# A nanobody on the helical face of a Bacillota acyltransferase

The binder covered a patch of 1-acyl-sn-glycerol-3-phosphate acyltransferase from Bacillota formed mainly by a long helix near the C-terminus and a neighbouring loop that runs into a short helix. Acidic side chains and lysines surrounded a small hydrophobic area on this surface.

Target sequence: MSLYSIAKGILNVVFKFLFRVKVIGAENIPLKGKVIICSNHVSLLDPITVAISVPRRIYFMAKKELFENKILRKLLEKLGAFPVDREGADLAAVKNSLRILKNENALGIFPEGTRVDKENIDNAKPGVTMISIKGKAPIIPIYIDTRYKPFKQTKVIIGEPIALDEYFEKKLNMNNYYDLSKEVMSKIYSLKNSVIN

Starting nanobody (VHH, 123 residues): EVQLVESGGRLVRTGGSLRLSCAASGFIFSTYAMGWFRQAPGKEREVVAAILAVSSMTWHADFVKGRFTISRDNAKNTVYLQMNSLKPEDTAVYYCAAVFKILESAIGRADYWGQGTQVTVSS

The two are predicted to dock like this:
């Protein structure tokens, strides 16, 4: 068993008990092929919550500062994390993201770029649609409905794939990518109200 | 209940202008792309224009480009079609449609349809 599988198994048991994680719509995740898993971002725990809820290994971005320690760097790399520089345009993060998709893997992205206090589609950053369109990969929207209170339910709502196929062969400027990322973020937020039961 | 109610269709002369409105209710309007379709007698329904849910991105069919403009007001749950330089071949029933997908152009299947409003362009 890989380190990833062991860690995921342990964290699944812990999170299901502690945060009563309920997953809705897991069947919407393709079991193979390149795909982008997109979620709202409310906590440092969100990558774990997404990883245990999705039946595939997911590769996530992490702050480059976390990779400065050799031991932590090796651990993060085995868990599927790769570094990103949040302070500017990070061409290396885009290239790494496209490499993950070219290898037919699942890439995790938080379109808001950081954790946010209030839901606002204007928080969406253009990177998610830039990577989806350049990598020709569909987006699976996920809404994490939680405050991460112990023993209070956490809902993970996985929606139907968002296809941006119409845009794959178009030349888009940054404003276009931003506009499309707002559309994706709107779809993510709308999942909150898609399960009333 | 989902409702899309078109209005503004009437008889106009060639070269005239007309503005169609579509009032939406029963769903979260700001999460749907909206489109205008038309169907002339004896012809297939065809897409005229589309607008994405929350961005300013729009798409117009080539046969109306430069003459028709789609817009929306999410605060009023309303989508509009401004039609200028009307031609007799624009005579059709115009339908408002709602689409949950992120689509810019033709061939999506709409999730909801209005009943239509008649536009007639005379010589």
């Amino acid at each position: 068993m890989s380190l990833y599988s062991i860690a995921k198994g342990i964290l699944n048991v812990v999170f299901k008990f502690l945060f009563r994680v309920k997953v809705i719509g897991a069947e919407n995740i393709p079991l193979k092929g390149k795909v982008i898993i997109c979620s709202n971002h409310v906590s440092l725990l969100d990558p774990i919550t997404v990883a245990i809820s999705v039946p595939r290994r997911i590769y996530f971005m992490a702050k480059k500062e976390l990779f400065e320690n050799k031991i932590l760097r090796k651990l993060l790399e085995k868990l599927g994390a790769f570094p990103v520089d949040r302070e500017g345009a990070d061409l290396a993060a885009v290239k790494n993201s496209l490499r993950i998709l070219k290898n037919e893997n699942a890439l995790g992205i938080f379109p808001e770029g950081t954790r946010v206090d209030k839901e606002n589609i204007d928080n969406a950053k253009p990177g998610v649609t830039m990577i989806s369109i350049k990598g020709k990969a569909p987006i699976i929207p996920i809404y994490i409905d939680t405050r991460y209170k112990p023993f209070k339910q956490t809902k993970v709502i996985i929606g139907e794939p968002i296809a941006l196929d119409e845009y794959f062969e178009k030349k888009l400027n940054m404003n276009n990518y931003y506009d499309l990322s707002k559309e994706v973020m709107s779809k993510i937020y709308s999942l909150k109200n898609s399960v009333i039961n | 209940e989902v409702q899309l109610v078109e209005s503004g269709g009437r008889l106009v002369r060639t070269g005239g202008s007309l503005r169609l409105s579509c009032a939406a209710s029963g769903f979260i309007f700001s999460t749907y792309a909206m489109g205008w379709f038309r169907q002339a007698p004896g012809k297939e329904r065809e897409v005229v224009a589309a607008i994405l849910a929350v961005s300013s991105m729009t798409w117009h069919a080539d046969f109306v480009k430069g003459r028709f403009t789609i817009s929306r007001d999410n605060a009023k749950n309303t989508v509009y079609l401004q039609m200028n330089s009307l031609k007799p071949e624009d005579t059709a029933v115009y339908y408002c449609a709602a689409v949950f997908k992120i689509l810019e152009s033709a061939i999506g299947r709409a999730d909801y349809w209005g009943q239509g409003t008649q536009v007639t362009v005379s010589s």

All structures and effects on binding described here came from computational prediction, not measurement. Residues are numbered sequentially along each chain, without an antibody numbering scheme.

In the starting design, binder CDR2 gathered around E183 on the target's long helix, while T31 of CDR1 made a backbone hydrogen bond to target K187. From CDR3, I102 lay against target I162, L164, E183, V184 and K187, and binder E104 and S105 hydrogen-bonded to target E166. Each mutant was made from, and compared with, the current lead, meaning the best design up to that point.

## CDR3 between the target loop and the long helix

The interface after L103N/S105K was predicted to be less stable than that of the starting design, which remained the current lead. Binder L103 had only grazed target E166 and Y167, while S105 had hydrogen-bonded to E166 through both backbone and side chain. A lysine might seem a natural partner for that glutamate, but the mutant could not be placed reliably on the target, so neither edit could be singled out.

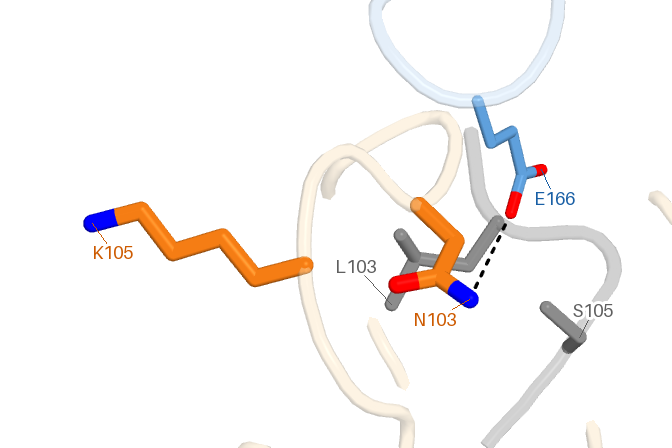
L103N/S105K near target E166, with old side chains in gray, new ones in orange and target residues in blue. The close-ups each come from a single predicted structure, whose polar contacts are dashed; only those that persist from model to model count as bonds in the text.

Predicted affinity for F100N/L103Q showed a large improvement, and this mutant became the current lead. Binder F100 had rested against target K187 and made a backbone hydrogen bond to it, whereas N100 offered the lysine a side-chain hydrogen bond. Q103 replaced the leucine's glancing contact with a hydrogen bond to target D165 and packing against E166. Both amides plausibly suited these polar surroundings better than hydrophobic groups, although the pair did not reveal how much each contributed.

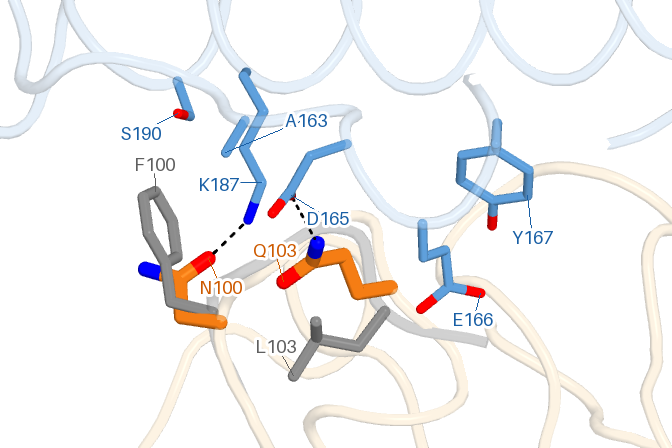
F100N/L103Q with target A163, D165, E166, Y167, K187 and S190.

Following I102T/E104I, modelled binding was reduced, and the edits were dropped. The binder loop shifted so that I104 took over the site on target I162, L164, E183, V184 and K187, while T102 moved out to target E160. Binder K101 gained a backbone hydrogen bond to K187, but N100 lost its hydrogen bond to that lysine and S105 lost its backbone bond to target E166. The hydrophobic site appeared to recruit whichever isoleucine was available, at the expense of the surrounding polar contacts.

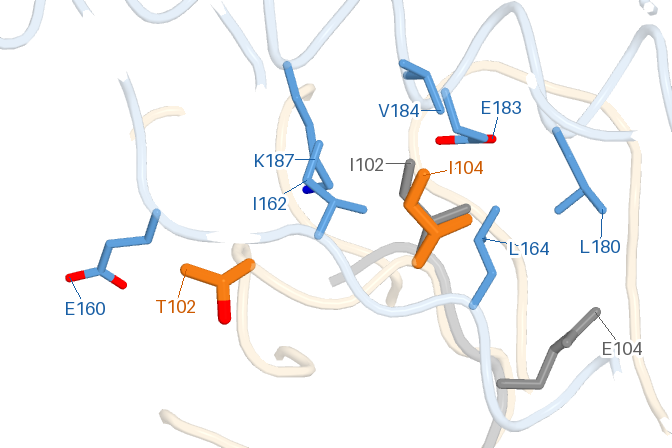
I102T/E104I, with the old binder laid onto the new pose, near target E160, I162, L164, E183, V184 and K187.

In the N100Y mutant, the predicted association with the target was weaker than in the current lead. Y100 leaned on target K187 and made a backbone hydrogen bond, much as the original phenylalanine had, but lacked the asparagine's side-chain bond. This suggested that the lysine was better served by a small amide than by an aromatic ring, and N100 stayed.

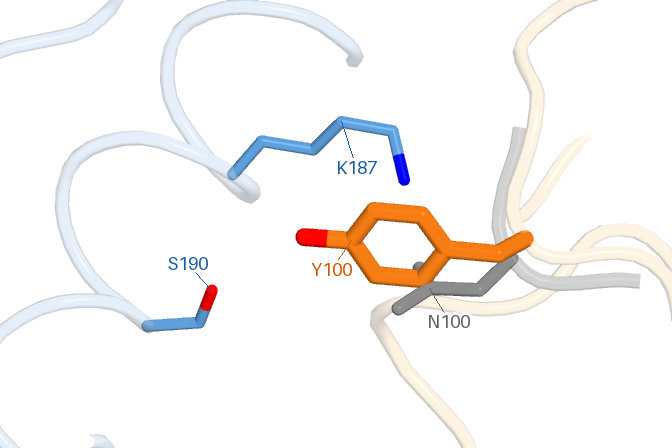
N100Y beside target K187 and S190.

## CDR2 around target E183, and the CDR3 tip

For the L52H mutant, binding was predicted to deteriorate sharply, so the leucine was kept. Binder L52 had packed against target E183, the residue on which much of CDR2 converged. The histidine mutant had no dependable bound arrangement to inspect, though a rigid ring may have fitted this spot less well than an aliphatic side chain.

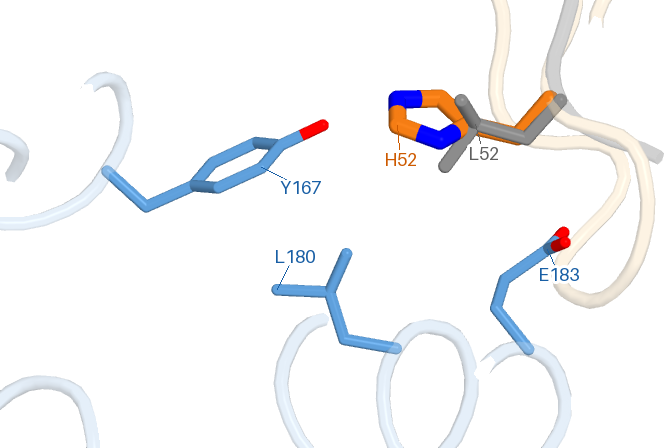
L52H laid onto the earlier design's pose, with target Y167, L180 and E183.

When S55T/S105D was introduced into the current lead, computed binding declined steeply, and neither edit was retained. Binder S55 had packed against target D179 and E183 and hydrogen-bonded to E183, while S105 had bonded to target E166. The mutant's position on the target was uncertain. An added methyl group could have crowded position 55, and an aspartate could have repelled E166, but the two effects were not separable.

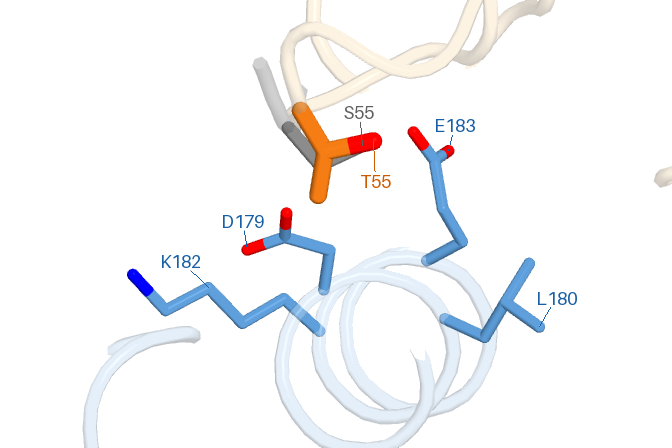
S55T among target D179, L180, K182 and E183.

After S55H/Q103W, the modelled interface was far less stable, and the current lead stood. The edits removed the binder hydroxyl that bonded to target E183 and the amide that bonded to target D165, putting bulky rings in both places. No trustworthy pose emerged, so lost hydrogen bonds and crowding remained only possible explanations.

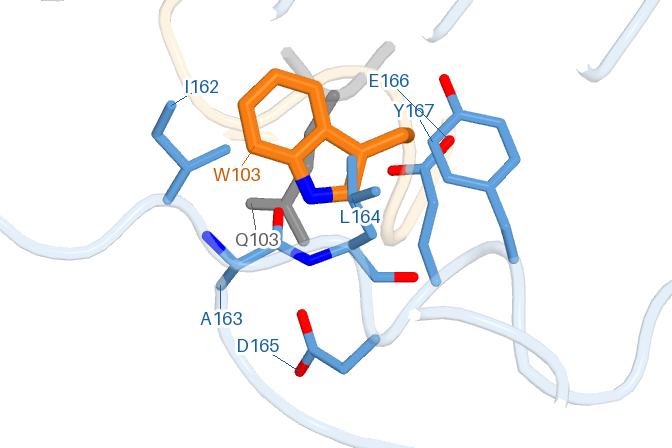
Q103W laid onto the earlier design's pose, along target I162 through Y167.

## CDR3 beside target D165 and E166

Predicted affinity for Q103F fell far below that of the current lead, and the glutamine stayed. Binder Q103 had hydrogen-bonded to target D165 and packed against E166, whereas F103 merely brushed E166 and Y167, like the starting leucine. This single edit suggested that the position depended on a polar group able to engage the target, for which hydrophobic bulk was no substitute.

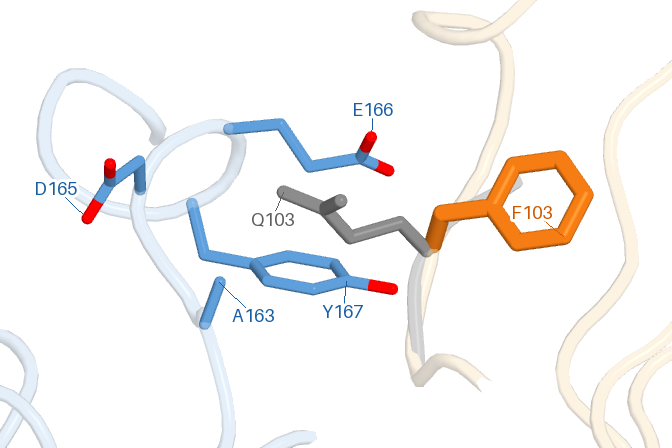
Q103F near target A163, D165, E166 and Y167.

Following G108R, predicted binding was enhanced, and the mutant became the current lead. Neither the glycine nor the arginine kept up any contact with the target, but binder A106 gained packing and a backbone hydrogen bond with target E166. Replacing a flexible glycine may have steadied the loop, or the positive charge may have complemented the acidic surface from a distance. Either effect would have been indirect.

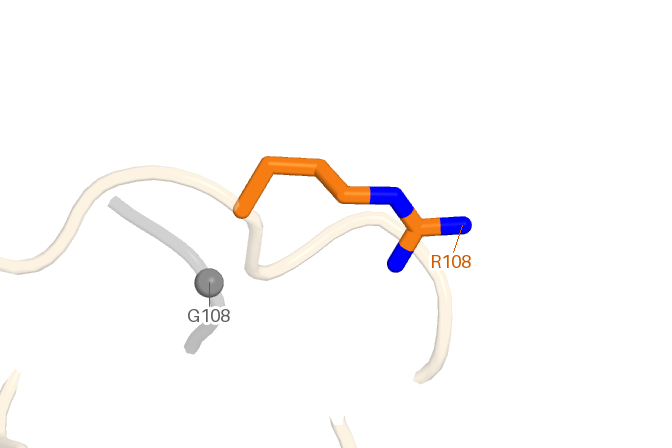
G108R, with no target residue close enough to be drawn.

In the E104F mutant, the computed association was stronger than in the current lead, and the edit was carried forward. Binder E104 had packed against and hydrogen-bonded to target Y167, but had also held a negative charge close to target E166. F104 kept only the backbone hydrogen bond to E166. Elsewhere, binder I102 gained a backbone bond to Y167 and Q103 settled against target A163 and L164, while the A106 contacts disappeared. Since the ring found no packing partner on the target, relief of charge repulsion and a reseated loop seemed the likelier explanations. The earlier E104I had also removed the charge, but together with I102T and in a shifted loop.

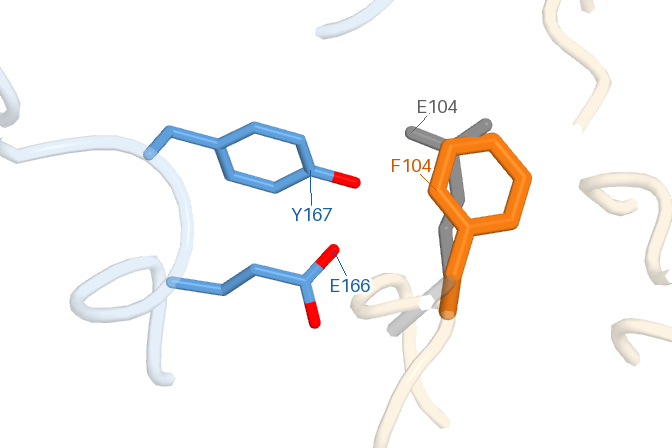
E104F beside target E166 and Y167.

## CDR2 between target I121 and the long helix

For the V54Y mutant, binding was expected to deteriorate greatly, and the valine was kept. Binder V54 had nestled among target I121, K182, E183 and S186. The tyrosine retained contact with I121 and K182, kept the backbone bond to E183 and reached target D122 with a new hydrogen bond, but it no longer packed against E183 or S186. The added bond apparently did not compensate for a poorer fit along the helix.

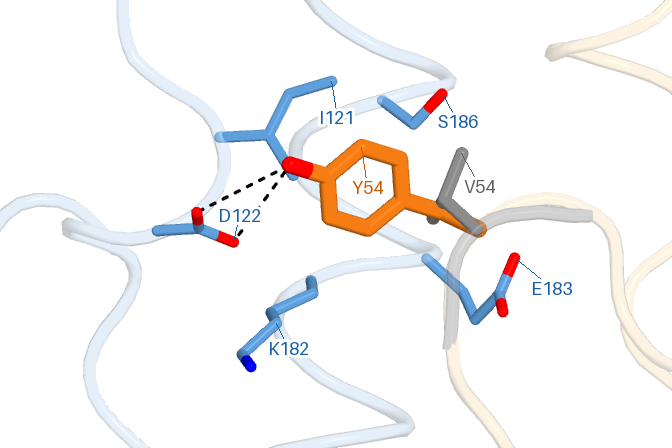
V54Y with target I121, D122, K182, E183 and S186.

When I28H/V54R was introduced, modelled binding declined sharply, leaving the current lead unchanged. Binder position 28 in CDR1 had no lasting target contact with either side chain. R54 still touched target I121 and E183 and kept the backbone bond, but lost K182 and S186. Tyrosine had also lost S186, which hinted at a preference for a compact residue at position 54, although a contribution from I28H could not be excluded.

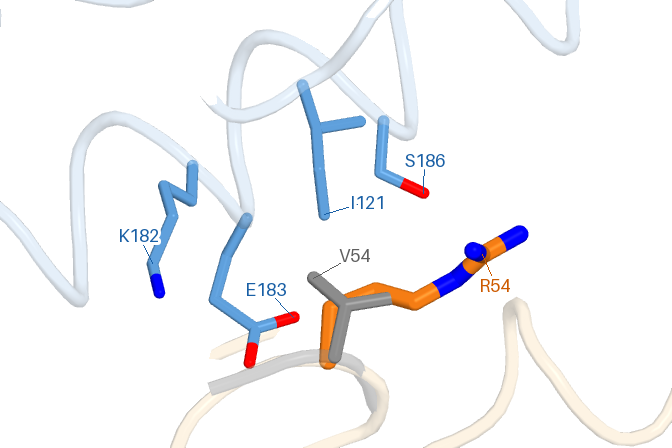
V54R with target I121, K182, E183 and S186.

## The hydrophobic patch and the adjoining helix face

The interface after I102V/S105Y was predicted to be about as stable as before, and the mutant was not adopted. Binder V102 kept its packing on target L164 and E183 and its backbone bond to Y167, but lost I162, V184 and K187. Y105 retained only the backbone bond to target E166. Binder Q103 also lost its packing on L164 and its hydrogen bonds to the backbone of target D165 and E166. The contacts did not explain why these losses cost so little.

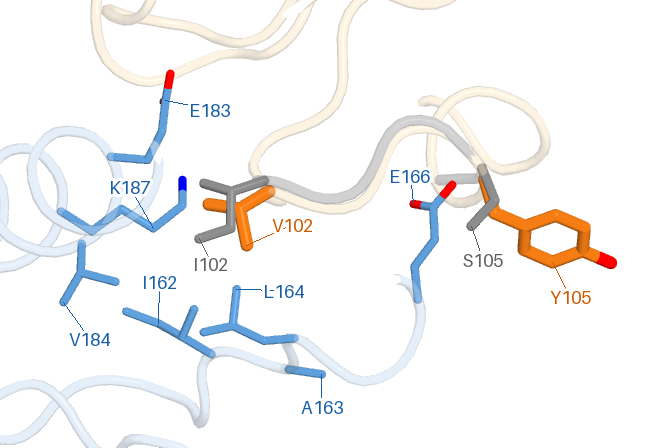
I102V/S105Y with target I162, A163, L164, E166, E183, V184 and K187.

Predicted affinity for L52F/A53R showed a large decline from the current lead, and both edits were discarded. Binder L52 had packed against target E183, and A53 had made a backbone hydrogen bond to it. The mutant yielded no reliable binding geometry. Larger side chains may have pushed CDR2 away from the helix, but the blame could not be assigned to either one.

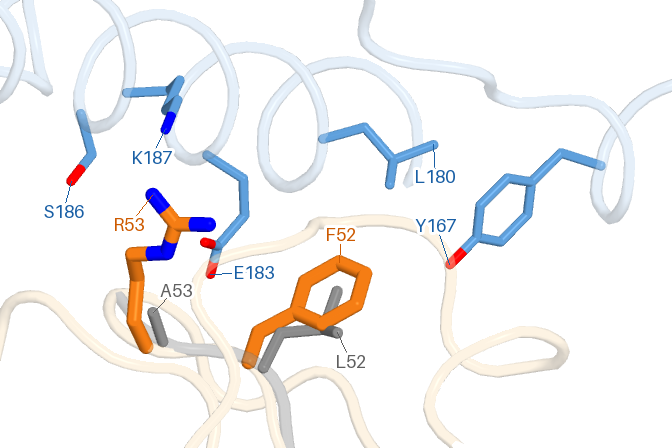
L52F/A53R near target Y167, L180, E183, S186 and K187.

Following L52Y, computed binding was greatly reduced, so L52 again stayed. The tyrosine kept the packing on target E183, added L180 and hydrogen-bonded to Y167. However, hydrogen bonds were lost in every CDR: from binder T31 to target K187, from binder S56 to target D179, and from binder I102 to target Y167. The ring plausibly gained its local contacts by disturbing how the whole nanobody sat, consistent with the histidine and phenylalanine mutants at this position.

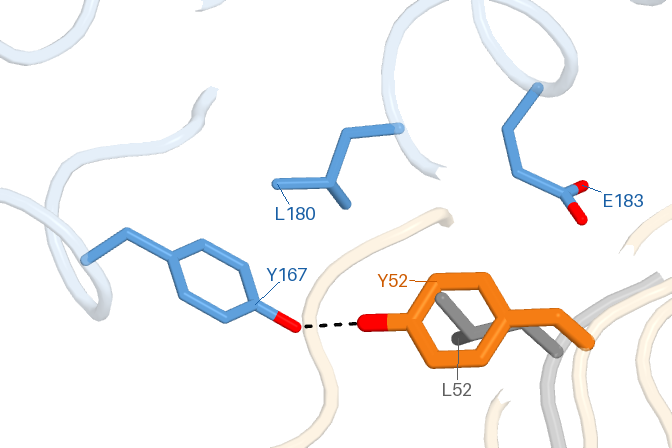
L52Y with target Y167, L180 and E183.

In the I102V mutant, the predicted association was about as strong as in the current lead, which kept its isoleucine. Binder V102 lost target V184 but still packed against I162, L164, E183 and K187 and retained the backbone bond to Y167. The site thus seemed to tolerate a slightly shorter branched side chain. Comparison with I102V/S105Y also suggested that S105Y had been roughly neutral.

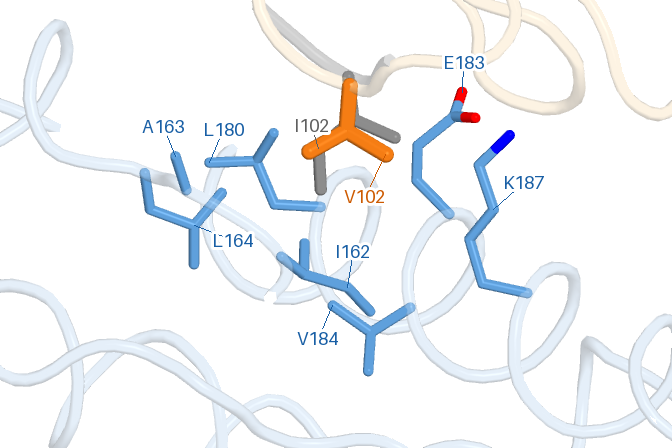
I102V among target I162, A163, L164, L180, E183, V184 and K187.

For the S30R mutant, binding was predicted to persist essentially unchanged, and the edit was not taken up. Serine and arginine alike only skimmed target S186 from this CDR1 position. The longer, charged side chain found no new partner, as might be expected at the rim of an interface.

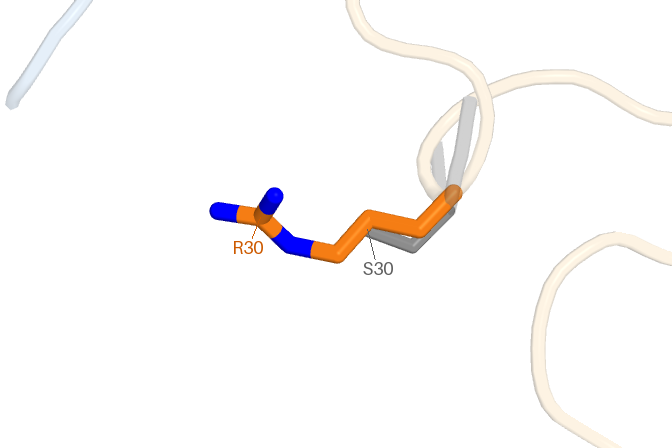
S30R, with no target residue near enough to be shown.

## The interface as a whole

The best design carried F100N/L103Q/E104F/G108R. It was predicted to bind far better than the starting nanobody, and its interface was modelled with confidence.

Final sequence: EVQLVESGGRLVRTGGSLRLSCAASGFIFSTYAMGWFRQAPGKEREVVAAILAVSSMTWHADFVKGRFTISRDNAKNTVYLQMNSLKPEDTAVYYCAAVNKIQFSAIRRADYWGQGTQVTVSS

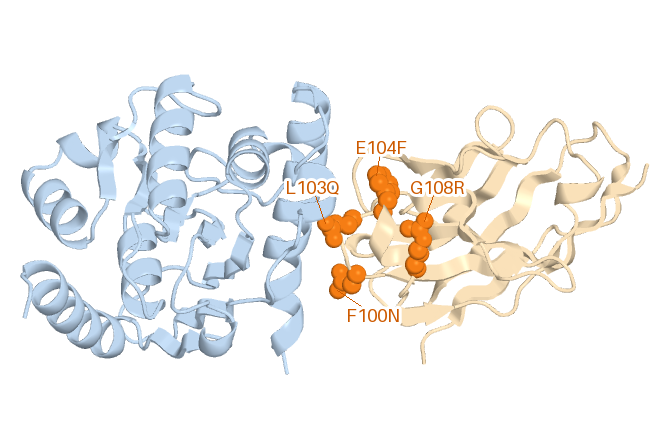
The whole final complex, with the target in pale blue, the binder in pale orange and the side chains that differ from the start as orange spheres.

Along the target's long helix, the predictions favored a compact CDR2 centred on E183. Binder L52 and V54 supplied aliphatic packing, A53 a backbone hydrogen bond, and S55 and S56 small hydroxyl groups for target E183 and D179 respectively, while binder M57 covered target D179 and L180. Every mutant that put a larger side chain at binder position 52, 53, 54 or 55 fared far worse, although only 52 and 54 were edited alone.

In CDR3, the predictions favored a branched hydrophobic residue, isoleucine or valine, at position 102 for the patch around target I162 and L164. On either side they favored amides: N100 for target K187, and Q103 for the backbone of target D165 and E166. Binder positions 104 and 105 held E166 through backbone hydrogen bonds, with uncharged phenylalanine preferred to glutamate at 104 and either serine or tyrosine tolerated at 105. Arginine at 108 helped without a steady contact of its own.

The choices to avoid, on these predictions, were rings at binder positions 52, 100 and 103, long or bulky side chains at 54, negative charge next to target E166, and edits that pulled position 102 off the hydrophobic patch. A new local hydrogen bond was not worth loosening the fit of the surrounding loops.